User: The target is the PRC-barrel domain-containing protein from Christensenella hongkongensis.

Target sequence: MKKTTQLLGLPIMGIKEGMQKGIVTDFMIDANTKKVKYLILREGKSYFFSVVKVEDIFGVGENFVTTPTIENIKALGNTESEMMEAFYMEGTTAVSSNGNIIGTIESYDFDEKTGEIISLDLKDGGEIEGDKIATMANDMVFISEEGAASIPAFTQEVKQEKPQADAPEKAEELTDYQKKQREFLIGRKAGADVQSKDGSFKIEKGTVLTDELIEAAEKADVALELTLNVE

Starting nanobody: QVQLVESGGGLVQAGGSLRLSCAASRSTFRLLIIGWYRQAPGKQRELVADITTSGLPVYADSVKGRFTIARDNAKNTAYLQMNSLKPEDTAVYYCNALVRLGGFYLLWGQGTQVTVSS

A model of the two together, with the target as the first chain:
């Protein structure tokens, strides 16, 4: 069992390679299983992020997180991590199923072998047992003080449906972010060559960015790199 | 609509201090990696500092120990405290935000001028 603050800032080491690759900077919780699924790693001072599954962690020590091989570390934009319904715990509001605001979550303990969330730490010093977590969604964590089974909808036939775009406000914000990024890019020139990781897509320095090129860069997962490298 | 608004720039004597603010207009602020880049005349934009959703800061080597980044999610605002300013810190400072909502999106503010005179 480890607190998130014990892992933040630690490098990850590949045992097979004897090589460090990235610094633990955040955690992705699978909202459906309520377990920490990935550690998010930052490589250098750029916006290049990667992930490693909790199940692929060998050990968590004082100085390093270890994994059997650095091949377990994948780009954050990979399909598997993008399809997961991710939840980010810190700063969310804990709310009682009985209708009370409990507090703001500051940190938590989890089992570094299984990803199980053991306890939540509140900003005001309180603590919540992880087995009382009923739902994680919409910047909230719902806590059932009598247990999740005491909530009638949780004791009925349950078919897990993927949440649709949960909040219309979040969907509108995504559209605004996409639009603002495109507005920034359209008509500018690439300030450097930008190439996809597999080499199948490339924009050469000096190329004037069009809607079609920006869309292609988005599909090739290099729109962020392009945004950092315009003139 | 999403907007990033910088404030706090200006003219200051070498050795002085400034505090930049970056306010975001939407409720997903806690999900942003937010920070600053700067661009001096004739140079490329370079990272100054950013701070992750979990509060882990990153600093450029040239500012480490002099600048401090912090975030206040209740106010949807990030702050860059700039101490011991040097003439080479003169630049336009751009707030930026990286958001992960089904993909990665990077937004830029309009920029605020910081001028450090000797």
């Amino acid at each position: 069992m480890k607190k998130t603050t014990q892992l933040l800032g630690l490098p990850i080491m590949g045992i097979k390679e004897g090589m460090q690759k990235g610094i633990v900077t955040d955690f992705m919780i699978d909202a459906n299983t309520k377990k920490v699924k990935y550690l998010i790693l930052r490589e250098g001072k750029s916006y290049f992020f990667s992930v490693v599954k909790v199940e692929d962690i060998f050990g968590v020590g004082e100085n390093f997180v270890t994994t059997p091989t650095i091949e377990n570390i994948k780009a954050l934009g990979n399909t598997e991590s993008e399809m997961m319904e991710a939840f980010y715990m810190e700063g969310t509001t804990a709310v009682s199923s009985n209708g009370n605001i409990i507090g703001t979550i500051e940190s938590y303990d989890f089992d570094e072998k299984t990803g199980e969330i053991i306890s939540l730490d509140l900003k005001d010093g309180g603590e919540i047992e992880g087995d009382k977590i009923a739902t994680m969604a919409n910047d909230m964590v719902f806590i059932s003080e009598e247990g999740a089974a005491s909530i009638p909808a949780f004791t009925q036939e349950v078919k897990q449906e993927k949440p649709q775009a949960d909040a219309p406000e979040k969907a509108e914000e995504l559209t605004d972010y996409q639009k603002k990024q495109r507005e920034f890019l359209i008509g500018r020139k690439a300030g450097a060559d930008v190439q996809s990781k597999d080499g199948s897509f490339k924009i050469e320095k000096g190329t004037v960015l069009t809607d079609e090129l920006i869309e292609a860069a988005e599909k090739a997962d290099v729109a962020l790199e392009l945004t950092l490298n315009v003139e | 609509q999403v907007q990033l608004v910088e404030s706090g720039g200006g003219l200051v004597q070498a050795g002085g201090s400034l505090r930049l603010s970056c306010a975001a207009s939407r409720s997903t602020f806690r999900l942003l990696i937010i920070g600053w880049y700067r661009q001096a005349p004739g140079k490329q934009r370079e990272l100054v500092a950013d701070i992750t959703t979990s509060g882990l800061p990153v600093y450029a080597d040239s500012v480490k120990g002099r600048f401090t980044i912090a975030r206040d999610n209740a106010k949807n605002t990030a702050y860059l405290q700039m101490n011991s300013l040097k003439p080479e810190d003169t630049a336009v400072y751009y707030c930026n935000a990286l958001v992960r909502l089904g993909g990665f999106y990077l937004l830029w503010g309009q920029g605020t001028q910081v001028t450090v005179s000797s």

Advisor: All structures and binding changes discussed here are computed predictions, not experimental observations.

User: What would you expect if the binder carried Leu56Tyr, Arg100Pro and Tyr105Glu?

Advisor: Expect much weaker binding. In the starting binder, CDR2's Leu56 rests on target Thr25. In CDR3, Arg100 hydrogen-bonds to the backbone of target Ser81, and Tyr105 lies against target Leu174, Tyr177 and Gln178. The mutant has no reliable modelled placement, so contacts cannot single out a culprit. The starting design remains the parent, the best so far and the base for further swaps.

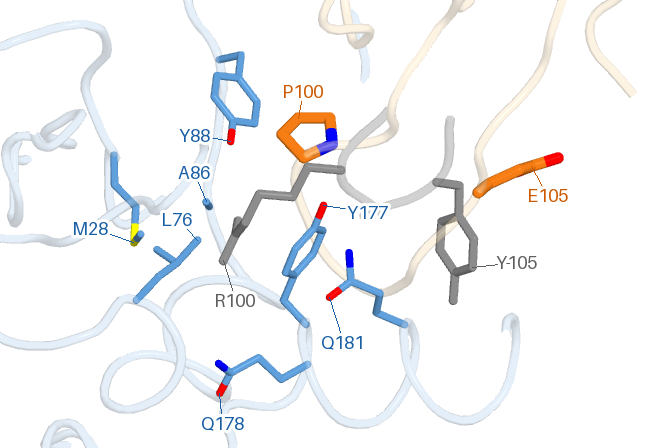
Arg100Pro and Tyr105Glu, with old side chains gray, new ones orange, and target residues including Leu76, Tyr88 and Tyr177 blue. These views use one predicted model apiece and draw its polar contacts as dashes; the description keeps to bonds found in a majority of the models.

User: What happens to binding if we go with Leu31Ile, Leu56Val and Leu107Gln?

Advisor: Predicted binding gets far weaker. The parent's Leu31, in CDR1, has no consistent partner, while Leu56 meets target Thr25 and CDR3's Leu107 meets target Tyr177. Shortening one contacting leucine and making the other polar may cost packing, but this mutant's position is too uncertain to tell. The parent stays.

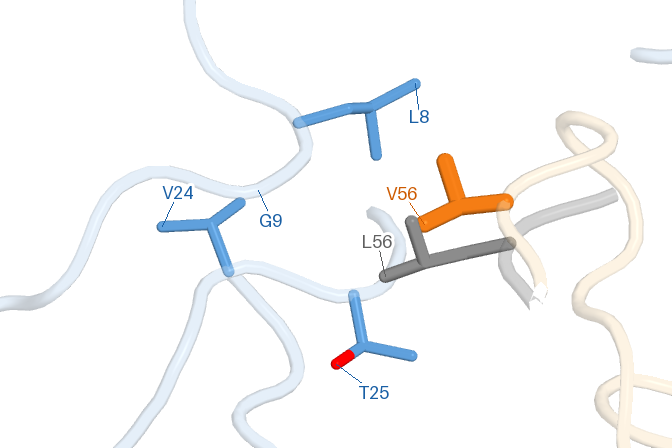
Leu56Val with target Leu8, Gly9, Val24 and Thr25.

User: In what direction, if any, would Val99Asp, Arg100Pro and Tyr105Glu move binding?

Advisor: Downward, the prediction says. Binder position 99 has no stable contact either way. Pro100 loses arginine's hold on target Ser81 and Glu82, Glu105 leaves the helix around target Tyr177, and the binder shifts. Proline cannot donate hydrogen bonds and glutamate lacks tyrosine's ring, so either could contribute. None of these swaps is kept.

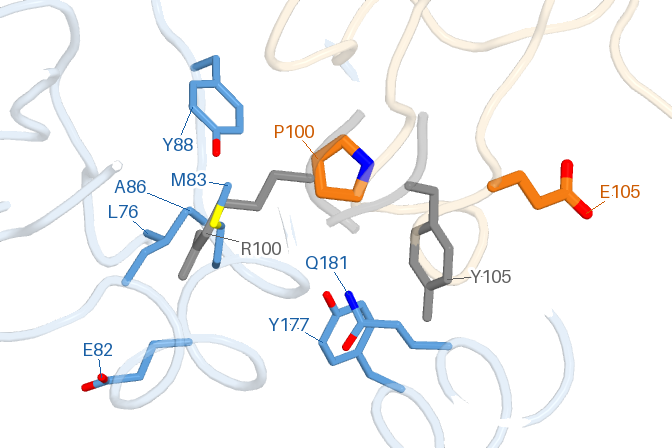
Arg100Pro and Tyr105Glu with target Glu82, Tyr88 and Tyr177.

User: Should I expect Arg30Leu, Ser54Arg and Leu101Arg to boost binding?

Advisor: No, expect a decline. In CDR2, Arg54 gains salt bridges to target Asp26 and Glu90. However, CDR1's position 30 trades a salt bridge with target Asp139 for contact with target Tyr88, and CDR3's position 101 loses target Tyr177. The binder also moves. The new charge pairs apparently cannot offset the other changes, and the parent stands.

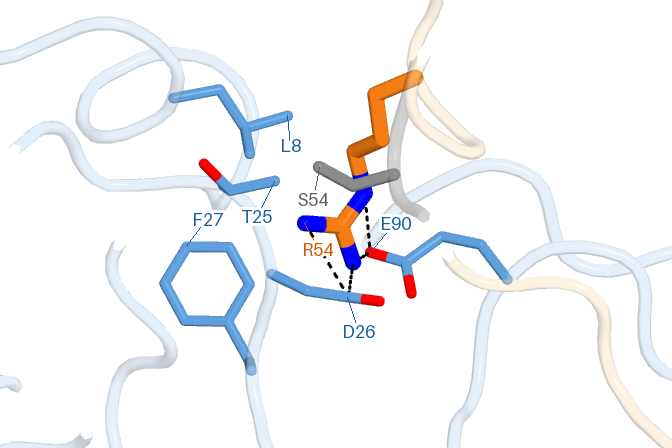
Ser54Arg with target Leu8, Asp26, Phe27 and Glu90.

User: What would you expect from Thr52Ser alone?

Advisor: Expect stronger binding, probably. This CDR2 threonine only grazes target Thr25, whereas serine hydrogen-bonds to its backbone and nestles against both it and target Asp26. Dropping the methyl group plausibly lets the hydroxyl approach that strand. This mutant becomes the parent.

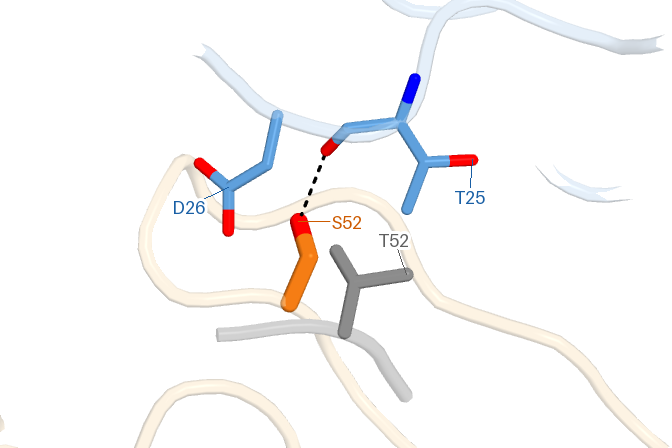
Thr52Ser with target Thr25 and Asp26.

User: What happens if we go with Ser54Ala, Arg100Pro and Phe104Asp?

Advisor: Modelled binding gets much weaker. Binder Ala54 keeps its backbone hydrogen bond to target Asp26 but loses serine's side-chain bonds to target Asp26 and Glu90. Pro100 gives up bonds to the target backbone at Ser81, Glu82 and Met84. CDR3's Asp104 abandons phenylalanine's contacts with target Leu76, Glu82 and Leu224, and the binder shifts. Proline is a recurring suspect, though not isolated here. The parent is unchanged.

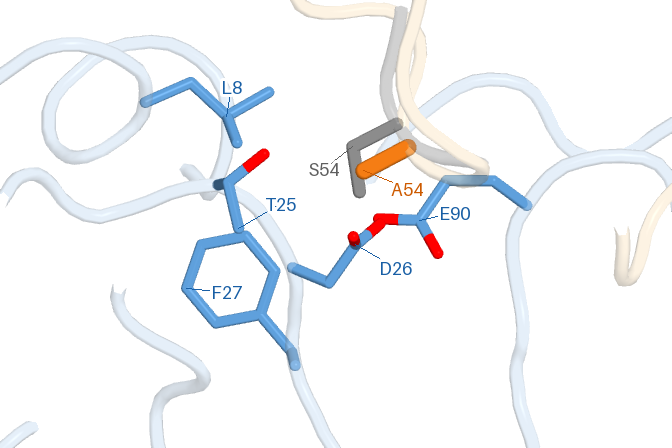
Ser54Ala with target Leu8, Asp26 and Glu90.

User: In what direction, if any, would Phe29Tyr, Leu32Phe and Leu106Ala move binding?

Advisor: Upward, by prediction. In CDR1, Phe32 keeps leucine's contact with target Tyr88 and adds target Ile40, perhaps filling a hydrophobic patch better. Tyr29 just brushes target Glu173, where phenylalanine had no regular partner. In CDR3, Ala106 loses target Tyr47 but retains Thr227, and its backbone hydrogen-bonds to target Gln181. The credit cannot be divided, and all three swaps enter the parent.

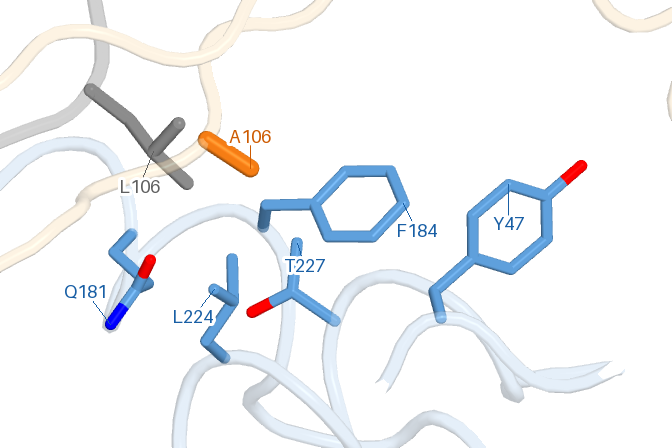
Leu106Ala with target Tyr47, Gln181 and Thr227.

User: Should I expect Ile33Thr to boost binding?

Advisor: No, expect essentially no change. CDR1's Ile33 sits against target Phe49, while the smaller, polar threonine only skims target Tyr47 and Phe49. Binder Phe32 picks up Phe49 and binder Asp50 hydrogen-bonds to Tyr47, which may compensate. The parent keeps isoleucine.

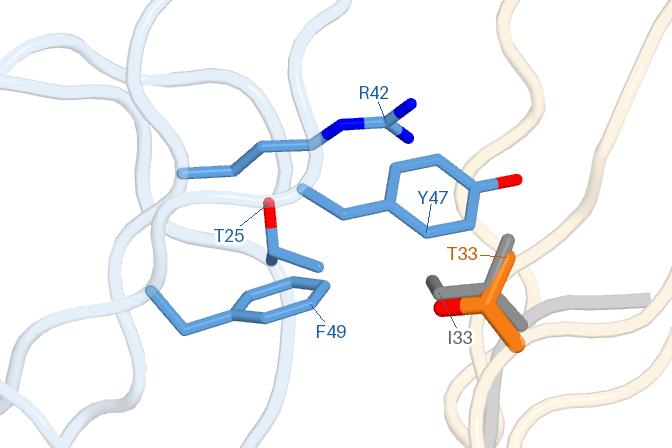
Ile33Thr with target Arg42, Tyr47 and Phe49.

User: What would you expect if Arg30Ile were applied?

Advisor: Expect roughly unchanged binding. In this parent, Arg30 leans on target Tyr88 without its original salt bridge, so there may be little to lose. Isoleucine scarcely reaches target Glu90, while binder Thr53 gains contact with Tyr88. Arginine stays.

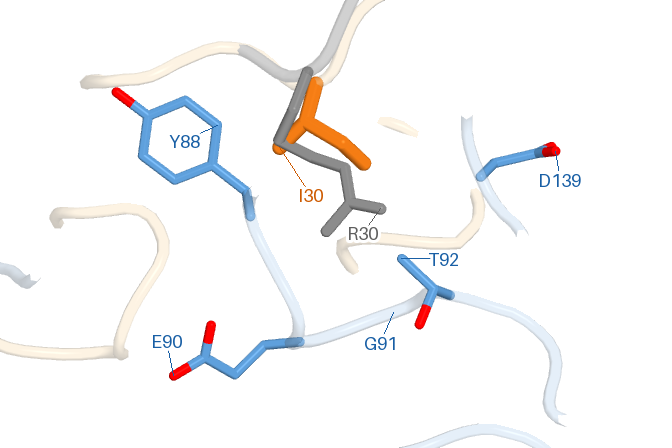
Arg30Ile with target Tyr88, Glu90 and Asp139.

User: What happens to binding with Phe32Glu?

Advisor: It is predicted to weaken sharply. The parent's Phe32 lies against target Ile40 and Tyr88, and burying a charge there would probably be costly. That is an inference from the parent, since the mutant cannot be placed dependably. Phenylalanine stays.

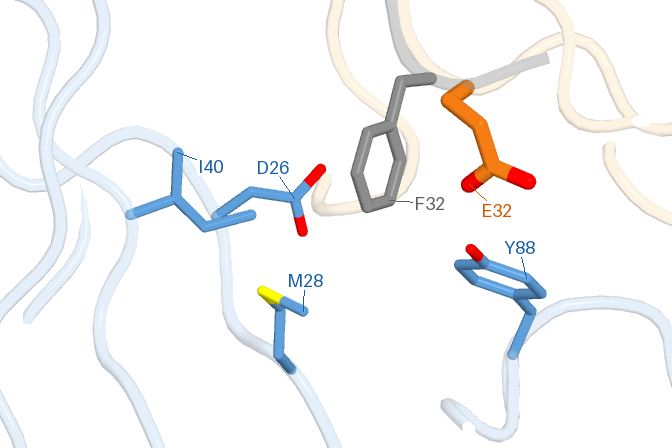
Phe32Glu, overlaid on the parent's pose, with target Asp26, Met28, Ile40 and Tyr88.

User: In what direction, if any, would Phe104Asp move binding?

Advisor: Computed binding stays about where it is. The binder loses phenylalanine's contact with target Leu76, and aspartate only grazes target Tyr177. New hydrogen bonds elsewhere, including binder Asp50 to target Tyr47, may balance that. The swap is not kept, but its tolerance here points further toward Arg100Pro as the problem when they were combined in an earlier parent.

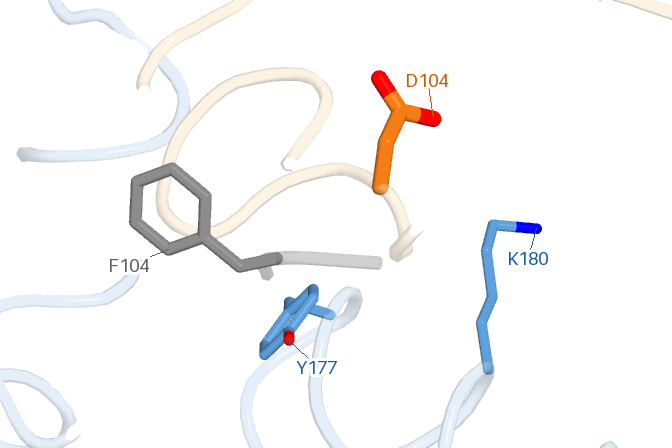
Phe104Asp, with the parent overlaid on the mutant's pose, and target Tyr177 and Lys180.

User: Should I expect Thr28Asn, Ser54Asn and Val58Trp to boost binding?

Advisor: No, expect about the same. CDR1's position 28 has no lasting contact with either side chain. In CDR2, Trp58 covers target Arg42 and Tyr47, where valine hardly reached Arg42. Asn54 retains a hydrogen bond to target Glu90 but loses serine's bonds to target Asp26. Gains and losses may cancel, and the parent stands.

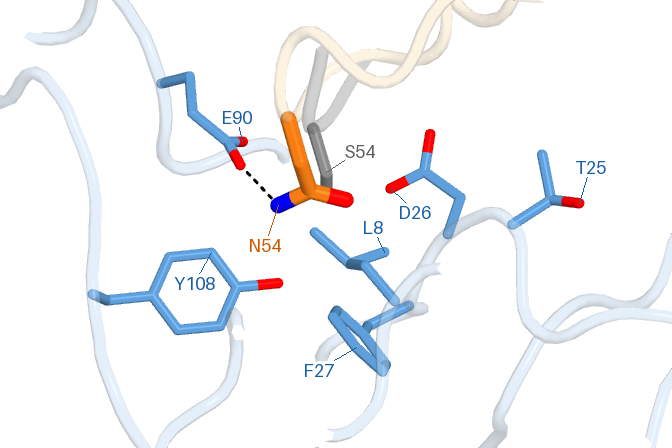
Ser54Asn with target Leu8, Asp26, Phe27 and Glu90.

User: What would you expect from Ile33Leu, Thr53Ser and Ser54Ala?

Advisor: Expect stronger binding, probably. Binder Leu33 reaches target Tyr47 as well as Phe49. In CDR2, Ser53 loses contact with target Glu90 but preserves threonine's hydrogen bonds to target Asp26. Ala54 sheds serine's side-chain bonds, keeps its backbone bond and fits against target Leu8, Asp26 and Phe27. Elsewhere, binder Ser27 and Thr28 gain hydrogen bonds to target Glu173. Small side chains may suit the strand around Asp26, though no swap is isolated. All three join the parent.

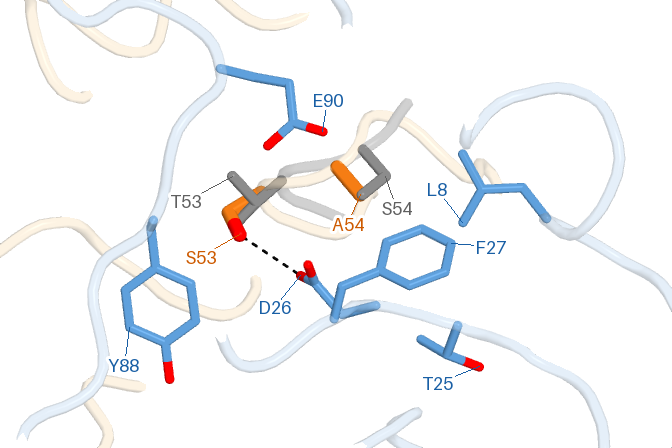
Ser54Ala and Thr53Ser with target Leu8, Asp26, Phe27 and Glu90.

User: What happens if we go with Arg30Lys, Leu31Phe and Leu98Ile?

Advisor: Nothing really; predicted binding is roughly unchanged. Binder Lys30 keeps arginine's contact with target Tyr88 and adds a salt bridge to target Asp139. Position 31, previously unengaged, now brushes target Tyr177. CDR3's Ile98 retains target Leu224 but loses Tyr47 and Phe49, possibly offsetting those gains. The parent stays.

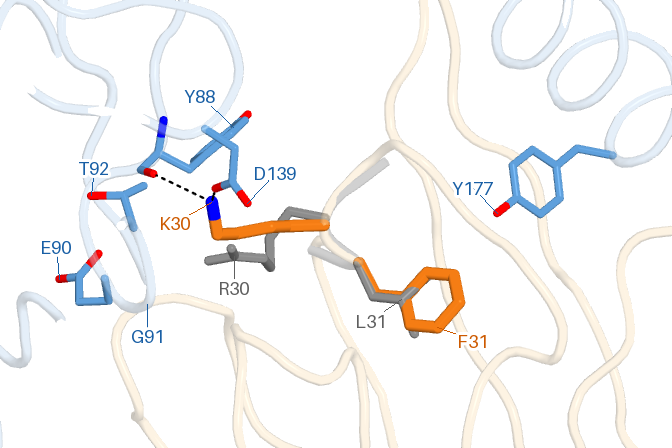
Arg30Lys and Leu31Phe with target Tyr88, Asp139 and Tyr177.

User: Which design is best overall?

Advisor: The one carrying Phe29Tyr, Leu32Phe, Ile33Leu, Thr52Ser, Thr53Ser, Ser54Ala and Leu106Ala. It is predicted to bind far better than the start, with a confidently modelled interface.

Its sequence: QVQLVESGGGLVQAGGSLRLSCAASRSTYRLFLIGWYRQAPGKQRELVADISSAGLPVYADSVKGRFTIARDNAKNTAYLQMNSLKPEDTAVYYCNALVRLGGFYALWGQGTQVTVSS

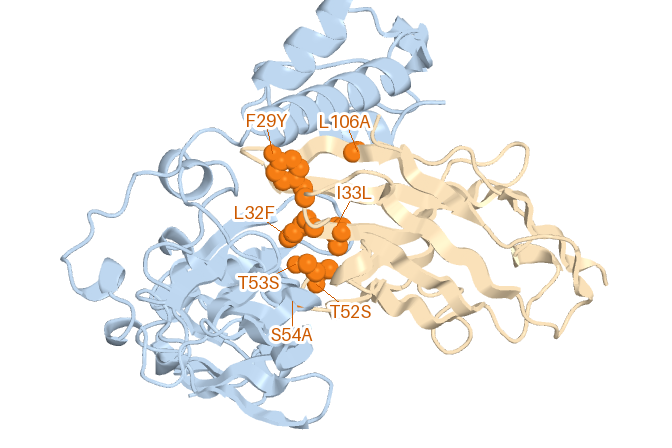
The whole final complex, with the target pale blue, the binder pale orange and side chains that differ from the start as orange spheres.

User: What does this target want from a binder?

Advisor: The predictions favor small side chains at binder positions 52 to 54, hydrogen-bonding to target Thr25 and Asp26, with the clearest evidence for Ser52. They also favor hydrophobic Phe32, Leu33 and Leu98 against the patch formed by target Ile40, Tyr47 and Phe49.

On the target's helices, the preferred design surrounds Tyr177 with aromatic and aliphatic groups from binder Tyr29, Tyr105 and Leu107, while the binder's small Ala106 and bulky Trp108 meet target Thr227. Acidic binder Asp50 and Asp61 pair with target Arg42 and Lys45.

Binder positions 30 and 104 look more forgiving. The predictions argue against glutamate at 32 and, from combined swaps only, against proline at 100, glutamate at 105 and polar replacements for Leu101 or Leu107. Extra salt bridges do not guarantee better predicted binding.